User: The target is a bacterial carboxypeptidase regulatory-like domain-containing protein: MNKLLFAVVFASFLASACSSGGPVNYPVAGEVILDGKPVGNKDDAVIRFETTDNKGNTSESFVVEGKYLVKLTEGNYKVSLTWSKKTGKILKTKIAGPGQESEEIIQMIPVKYGAQSTLKRDISAKNLRHDFDLKSK

The starting binder is a nanobody, numbered sequentially along its chain: QVQLVETGGGLVQPGGSLKLSCAASGSTFKIDKSGWYRQAPGKQRELVATMSRYGLIKSEDSVKGRFTISRDNAKNTVYLQMNSLKPEDTAVYYCNAVFEGTRWILYWGQGTQVTVSS

Backbone model:
Amino acid sequence: MNKLLFAVVFASFLASACSSGGPVNYPVAGEVILDGKPVGNKDDAVIRFETTDNKGNTSESFVVEGKYLVKLTEGNYKVSLTWSKKTGKILKTKIAGPGQESEEIIQMIPVKYGAQSTLKRDISAKNLRHDFDLKSK
Amino acid sequence: QVQLVETGGGLVQPGGSLKLSCAASGSTFKIDKSGWYRQAPGKQRELVATMSRYGLIKSEDSVKGRFTISRDNAKNTVYLQMNSLKPEDTAVYYCNAVFEGTRWILYWGQGTQVTVSS
């Protein structure tokens, strides 16, 4: 069990963040599962953190095999996810011009965690691991 | 109808540069996600680089530091700047995009040939 690696990472991050006098960024990480399966492959899933104030600040990370890492300041965030999969179906609505194609994709993330997300998380130096166990129903 | 048109391909020497453009027309919606893919003869189409609506980029390791994806939202155009080109970069390059109003549709361009040879 590699307990020492985590301690070194946190210490280094905190020391570096304090040198500038601006807001401290923390490494926030966790797992995202949908119906028991890890979310995301190479480039098809994104987790998005948006501050809940009216300033609209947004930070994003890919989710790869259920894992993400994003740098955030402390505060309250709305969290949303996308996970887009190709169905393999070629759509008949052809674009003008030869050889062009379109294909169907579906959003794997239920709308309540995506476009209409109500997920919220409070980020602080004492709570940098945030997991999401999602259900499609 | 939405149309994606790639331009900027061609024949280039090893070490050279090309800039590919992918212009979208026929849509009143902003590009949501876009990307560049390539297919060499006898191989499957593979990811080169993608960009989210907010600029989050994923690039394949073999092109990191050499290829840069970018976007001009006012022109609905996606770019791929390719530097330090190698013979193994020879392929047909395709752009794709998803638009905000039609997120169930992934559009592909026709492709543009890039050939790197001495």

Reply: All structures and outcomes here come from computed predictions of the interface, not from measurements.

User: What does D32Y do in the binder's CDR1?

Reply: D32 has no stable contact with the target. The substitution is predicted to be advantageous, and this mutant becomes the current lead. Y32 rests against target T82 and hydrogen bonds to it, while the binder shifts and its K33 gains a salt bridge to target D43. Tyrosine probably reaches a target strand that aspartate is too short to touch.

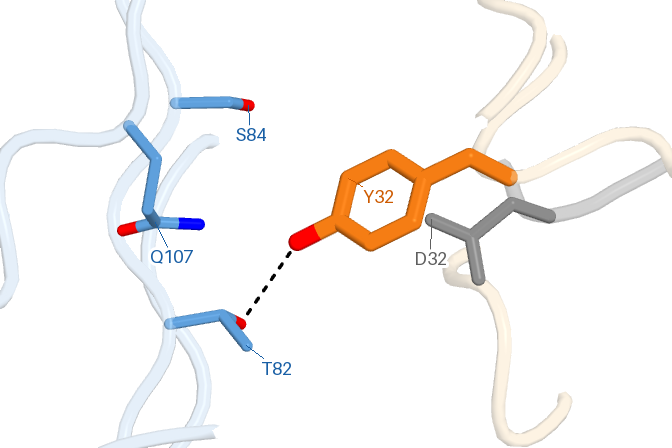
D32Y is shown with target T82, S84 and Q107, with the old side chain gray, the new one orange and target residues blue. Each close-up shows one of several predicted models, with close polar atoms joined by dashes; the text counts only contacts that most of the models share.

User: What about R53S/T102V?

Reply: Neither R53 in CDR2 nor T102 in CDR3 steadily touches the target in the current lead. Computed binding goes up, and both substitutions are carried forward. S53 contacts target T82 with a hydrogen bond, binder Y54 gains contact with target S80 and T82, and V102 stays free. A small polar residue may let CDR2 settle closer, though the two effects are not separated.

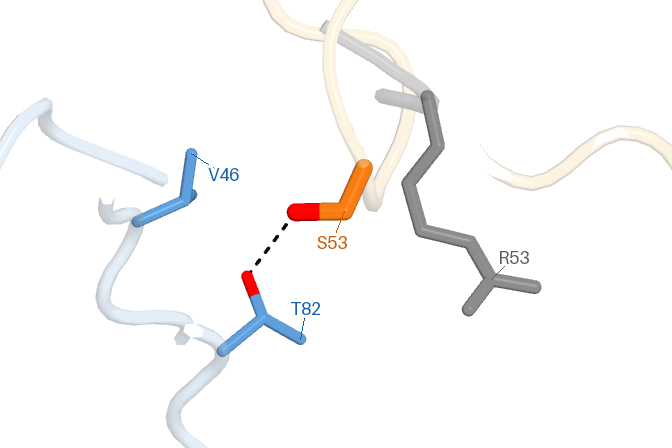
R53S is shown with target V46 and T82.

User: How does Y32H/S52K fare?

Reply: Y32 hydrogen bonds to target T82 and Q107 and touches S84, while S52 in CDR2 lies against target F62. The calculation strongly disfavors the pair and finds no reliable binding arrangement. Histidine may lack tyrosine's reach, or lysine may crowd the target's aromatic ring.

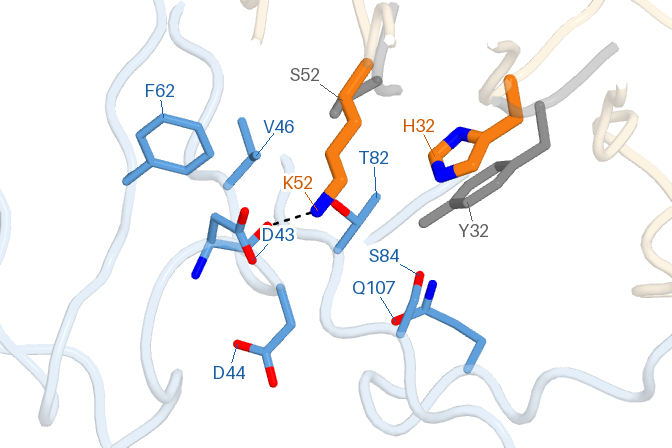
Y32H/S52K is shown with target D43, D44, V46, F62, T82, S84 and Q107.

User: And L56F on its own?

Reply: L56 in CDR2 nestles among target V46, E60, S61 and F62. Phenylalanine is predicted to be very damaging, and the binder can no longer be placed with confidence. Both residues are hydrophobic, so the likely problem is fitting a larger, rigid ring.

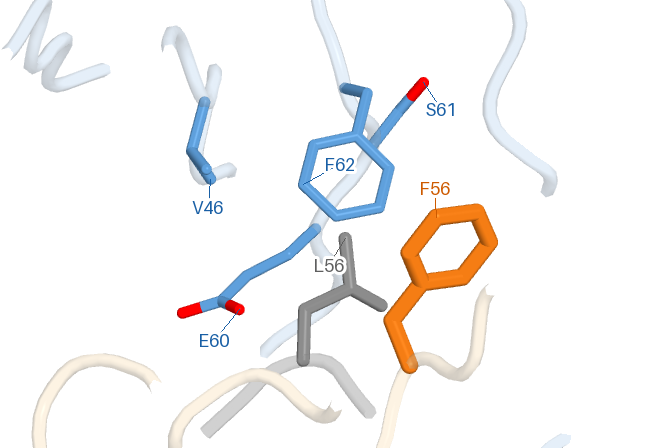
L56F is shown with target V46, E60, S61 and F62.

User: What happens with S52G/Y107I?

Reply: S52 touches target F62, and Y107 in CDR3 only grazes target S102. The pair is predicted to be tolerated, with no clear gain, so the current lead stays. G52 has no steady partner, I107 meets target A96, and the shifted binder forms backbone hydrogen bonds from its V2 to target I95 and G97. These gains may offset losses that include Y32's bond to target Q107.

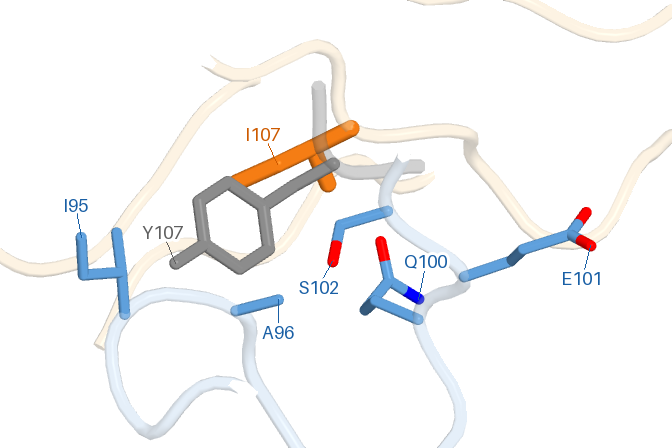
Y107I is shown with target I95, A96, Q100, E101 and S102.

User: What does R103L/W104L do in CDR3?

Reply: R103 forms a salt bridge with target E104 but sits near the like-charged K89. W104 lies against target I105 and Q107 and pairs with the backbone of the former. This mutant comes out far behind in the prediction. L103 loses the salt bridge, while L104 keeps tryptophan's partners, and binder Y32 loses its bond to target T82. Either the lost charge or the smaller surface at 104 could be responsible.

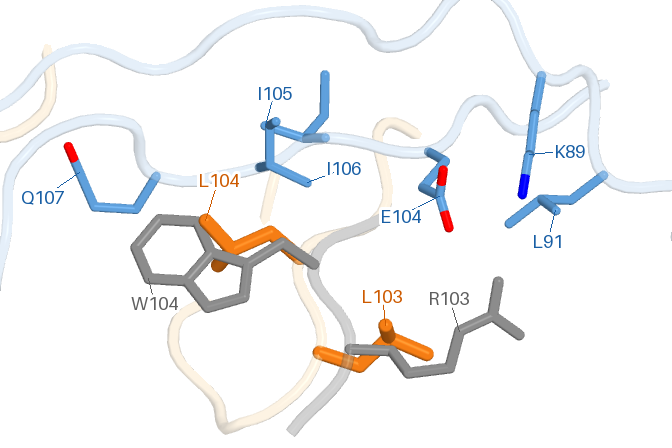
R103L/W104L is shown with target K89, L91, E104, I105, I106 and Q107.

User: How about S53R/L106A?

Reply: S53 hydrogen bonds to target T82, and L106 in CDR3 touches target I105 while pairing with the backbone of target E103. Computed binding goes down. A106 keeps both contacts, but the binder shifts and R53 ends up near target R48. Repulsion between the arginines and loss of the serine's bond are plausible causes.

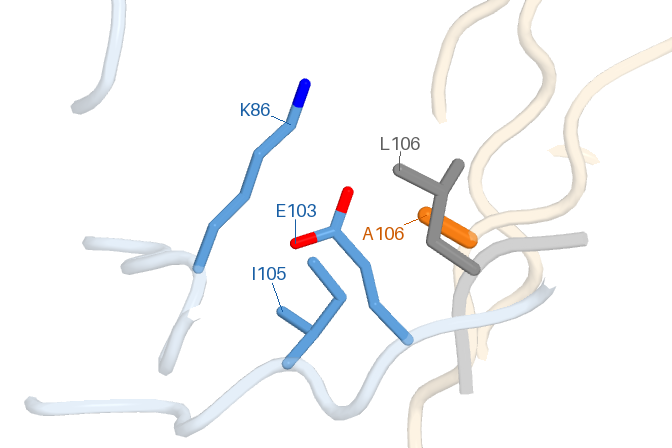
L106A is shown with target K86, E103 and I105.

User: And V98T/I105T in the binder?

Reply: These CDR3 residues make hydrophobic contacts, V98 with target I105 and binder I105 with target L91. The mutant is heavily disfavored by the calculation, leaving no dependable model of the complex. Threonine keeps the branched shape but brings a hydroxyl, which probably suits one or both nonpolar sites poorly.

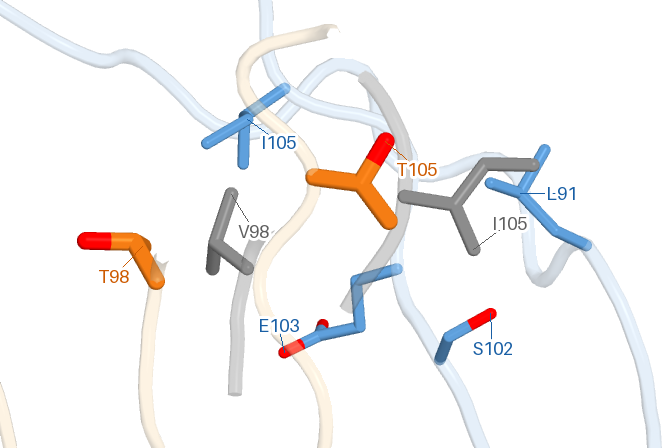
V98T/I105T is shown with target L91, S102, E103 and I105.

User: What comes of R103I/L106G?

Reply: R103 has its salt bridge to target E104, and L106 leans on target I105. Computed binding is about unchanged, and the current lead is kept. In a shifted complex, I103 has no lasting contact, while G106 retains only the backbone bond to target E103. Both original side chains therefore look dispensable, which points toward W104L and S53R as the costly substitutions in the earlier pairs.

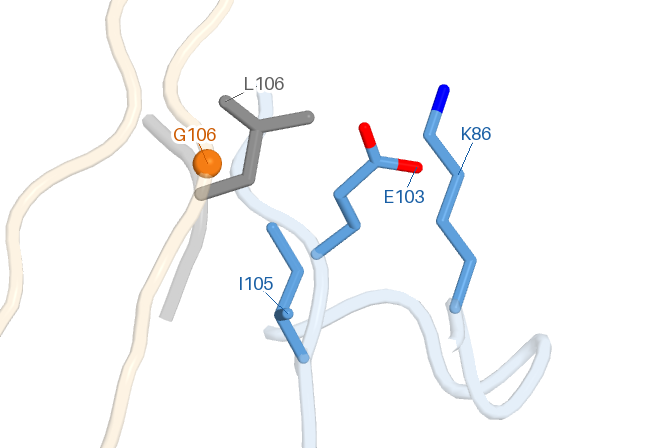
L106G is shown with target K86, E103 and I105.

User: What about S53R/Y54F?

Reply: S53 bonds to target T82, and its CDR2 neighbor Y54 spreads across target V46, R48, E60, S80 and T82. The pair is predicted to be damaging. R53 finds no steady partner, and F54 keeps only target R48, E60 and T82. This again fits a preference for serine over arginine at 53, although the missing tyrosine hydroxyl may contribute.

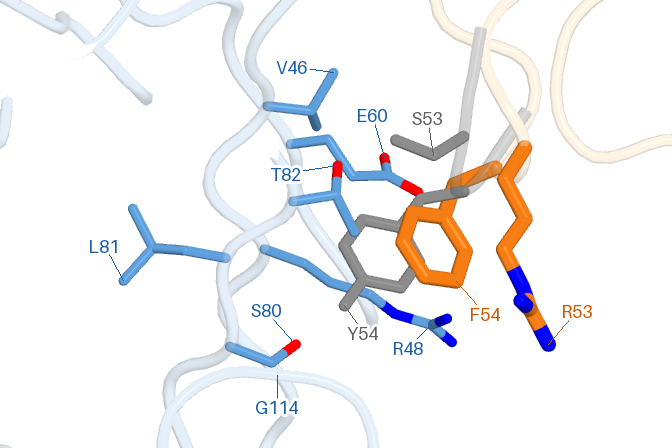
S53R/Y54F is shown with target V46, R48, E60, S80, L81, T82 and G114.

User: How does Y32F/Y54R compare?

Reply: Y32 hydrogen bonds to target T82 and Q107, while Y54 covers the patch around target R48. The mutant falls far behind in the prediction, with no trustworthy placement on the target. Phenylalanine cannot make side-chain hydrogen bonds, and arginine would bring positive charge toward target R48, so either could be at fault.

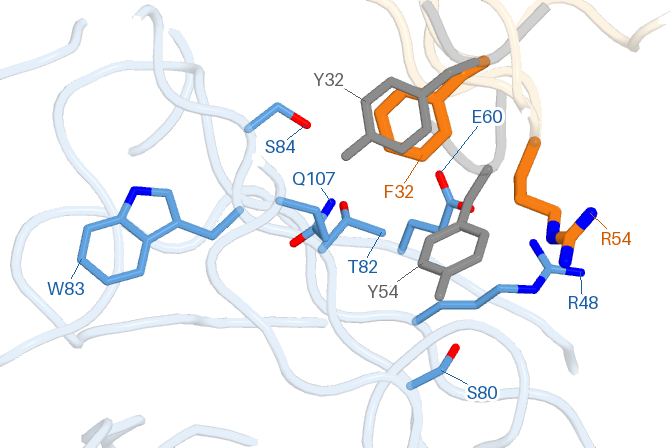
Y32F/Y54R is shown with target R48, E60, S80, T82, W83, S84 and Q107.

User: And Y32K alone?

Reply: Y32 spans target T82, S84 and Q107. With lysine there, computed binding goes down sharply. K32 holds no stable contact, and binder S53 also loses its hold on target T82. A flexible, charged chain apparently cannot replace the ring and hydroxyl, which may also help position CDR2.

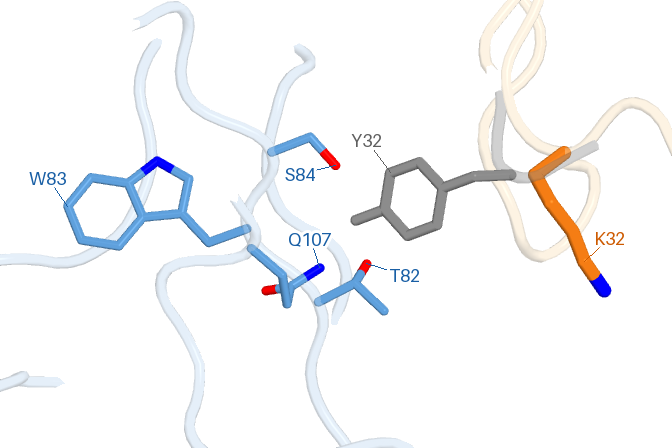
Y32K is shown with target T82, W83, S84 and Q107.

User: What does F29G/V98I do?

Reply: F29 in CDR1 has no steady target contact, and V98 touches target I105. The pair is favored by the calculation and becomes the current lead. G29 remains unengaged, and I98 keeps the same partner. Binder K33 regains a salt bridge and hydrogen bond to target D43, which binder K58 also touches. Isoleucine's extra carbon may fill space better, though glycine could also help by changing how CDR1 bends.

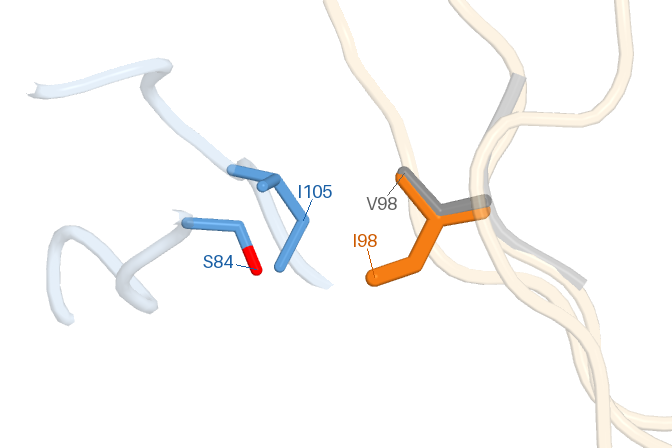
V98I is shown with target S84 and I105.

User: What about I105L in the binder?

Reply: Binder I105 sits against target L91. Leucine comes out behind in the prediction. It contacts target E104 instead, and the binder's framework residues Y94 and W108 lose touch with target Q100. Since the side chains are the same size, their branching probably decides which partner they reach.

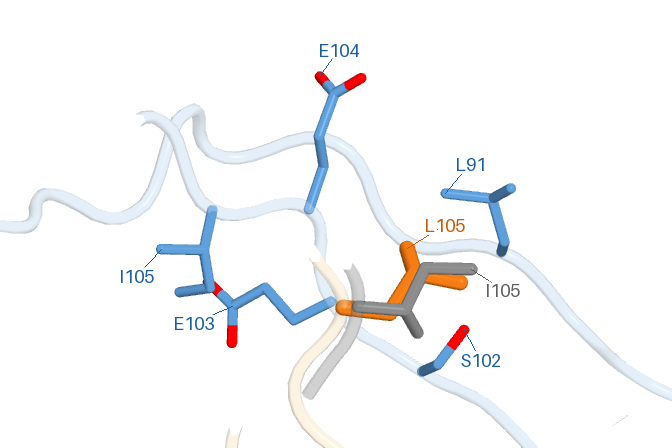
Binder I105L is shown with target L91, S102, E103, E104 and I105.

User: How does I57Y/I98V fare?

Reply: I57 in CDR2 just brushes target F62, and I98 contacts target I105. The calculation disfavors this mutant. Y57 has no steady partner, while V98 still meets target I105, so the contacts explain little. The result fits a preference for isoleucine at 98 without isolating it.

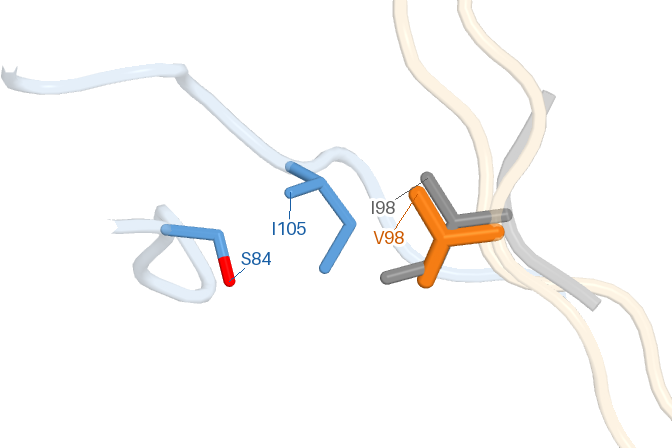
I98V is shown with target S84 and I105.

User: And F99V/L106G?

Reply: F99 in CDR3 makes no lasting target contact, while L106 touches target I105 and bonds to the backbone of target E103. Computed binding goes down. V99 stays free, G106 keeps only the backbone bond, and the binder shifts, losing the salt bridge from its K33 to target D43. L106G is tolerated alongside R103I in an earlier background, so F99 may support the loop's shape.

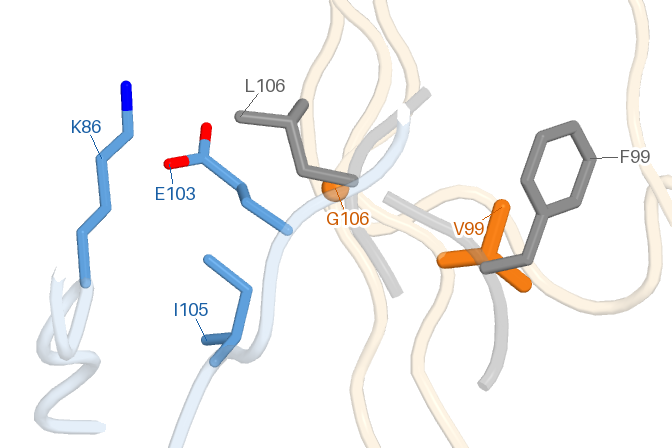
F99V/L106G is shown with target K86, E103 and I105.

User: What happens with Y32R/L56I?

Reply: In the current lead, Y32 lies on target T82 and S84 and bonds to Q107, while L56 contacts target V46, E60, S61 and F62. The pair is predicted to be severely damaging. I56 keeps leucine's partners, but R32 engages nothing steadily. The resemblance to Y32K suggests that losing tyrosine is the main cost.

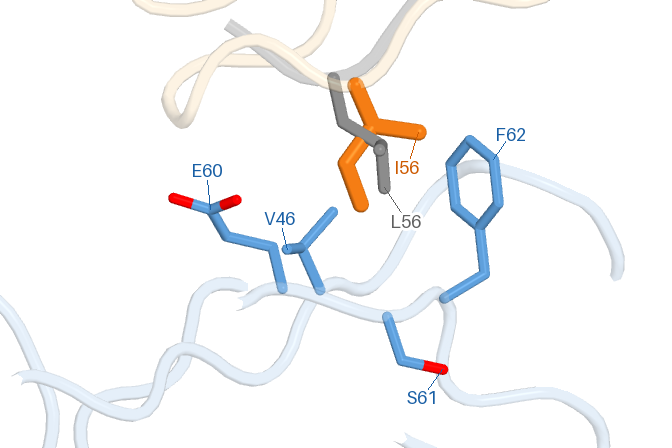
L56I is shown with target V46, E60, S61 and F62.

User: What does Y107T do?

Reply: Binder Y107 rests against target S102. Threonine comes out far behind in the prediction. It gains a hydrogen bond to that serine, yet binder Y32 loses its bond to target Q107, binder R45 its bond to target G99, and binder Y54 its contact with target T82. Since isoleucine is tolerated here alongside S52G, nonpolar bulk may help seat the binder.

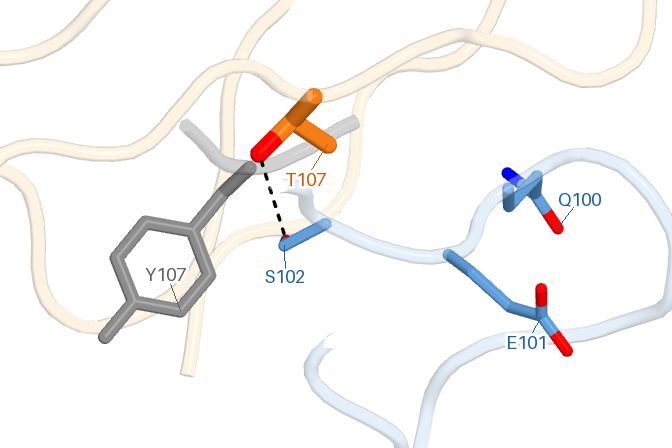
Y107T is shown with target Q100, E101 and S102.

User: Which design is best overall, and what does this target want from a binder?

Reply: The best is F29G/D32Y/R53S/V98I/T102V, with predicted binding far ahead of the start: QVQLVETGGGLVQPGGSLKLSCAASGSTGKIYKSGWYRQAPGKQRELVATMSSYGLIKSEDSVKGRFTISRDNAKNTVYLQMNSLKPEDTAVYYCNAIFEGVRWILYWGQGTQVTVSS

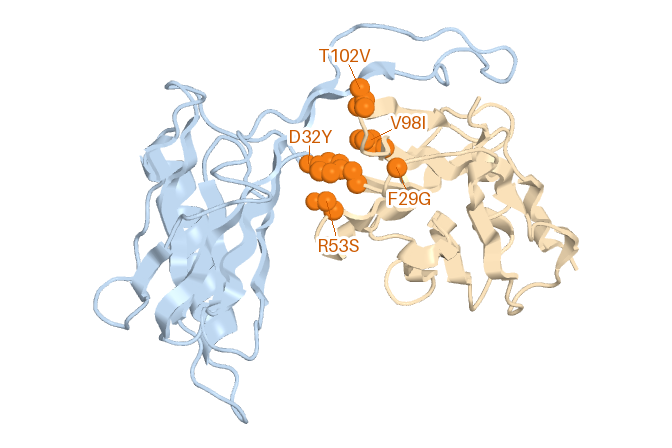
The final complex is shown with the target pale blue, the binder pale orange and side chains that differ from the start as orange spheres.

The predictions favor a binder that covers the target's strands with CDR1 and CDR2. That means tyrosine at 32 over target T82, S84 and Q107, probably a small polar residue at 53, tyrosine at 54 beside target R48, and leucine at 56 against target V46 and F62. Binder K33 and K58 complement the acidic target D43.

In CDR3, the favored designs pair the backbone of binder 104 and 106 with target I105 and E103. Around that pairing, they favor hydrophobic side chains: probably isoleucine at 98 and tryptophan at 104 against target I105, isoleucine at binder 105 against target L91, and a bulky residue at 107. The side chains at binder 103 and 106 appear more open to change, while F99 may be worth keeping despite its lack of contact.

The calculations argue against positive charge at binder 32 or 53, phenylalanine at 56, leucine at 105 and threonine at 107. Lysine at 52, arginine at 54, leucine at 104 and threonine at 98 or 105 also look risky, though each appears only in a double mutant.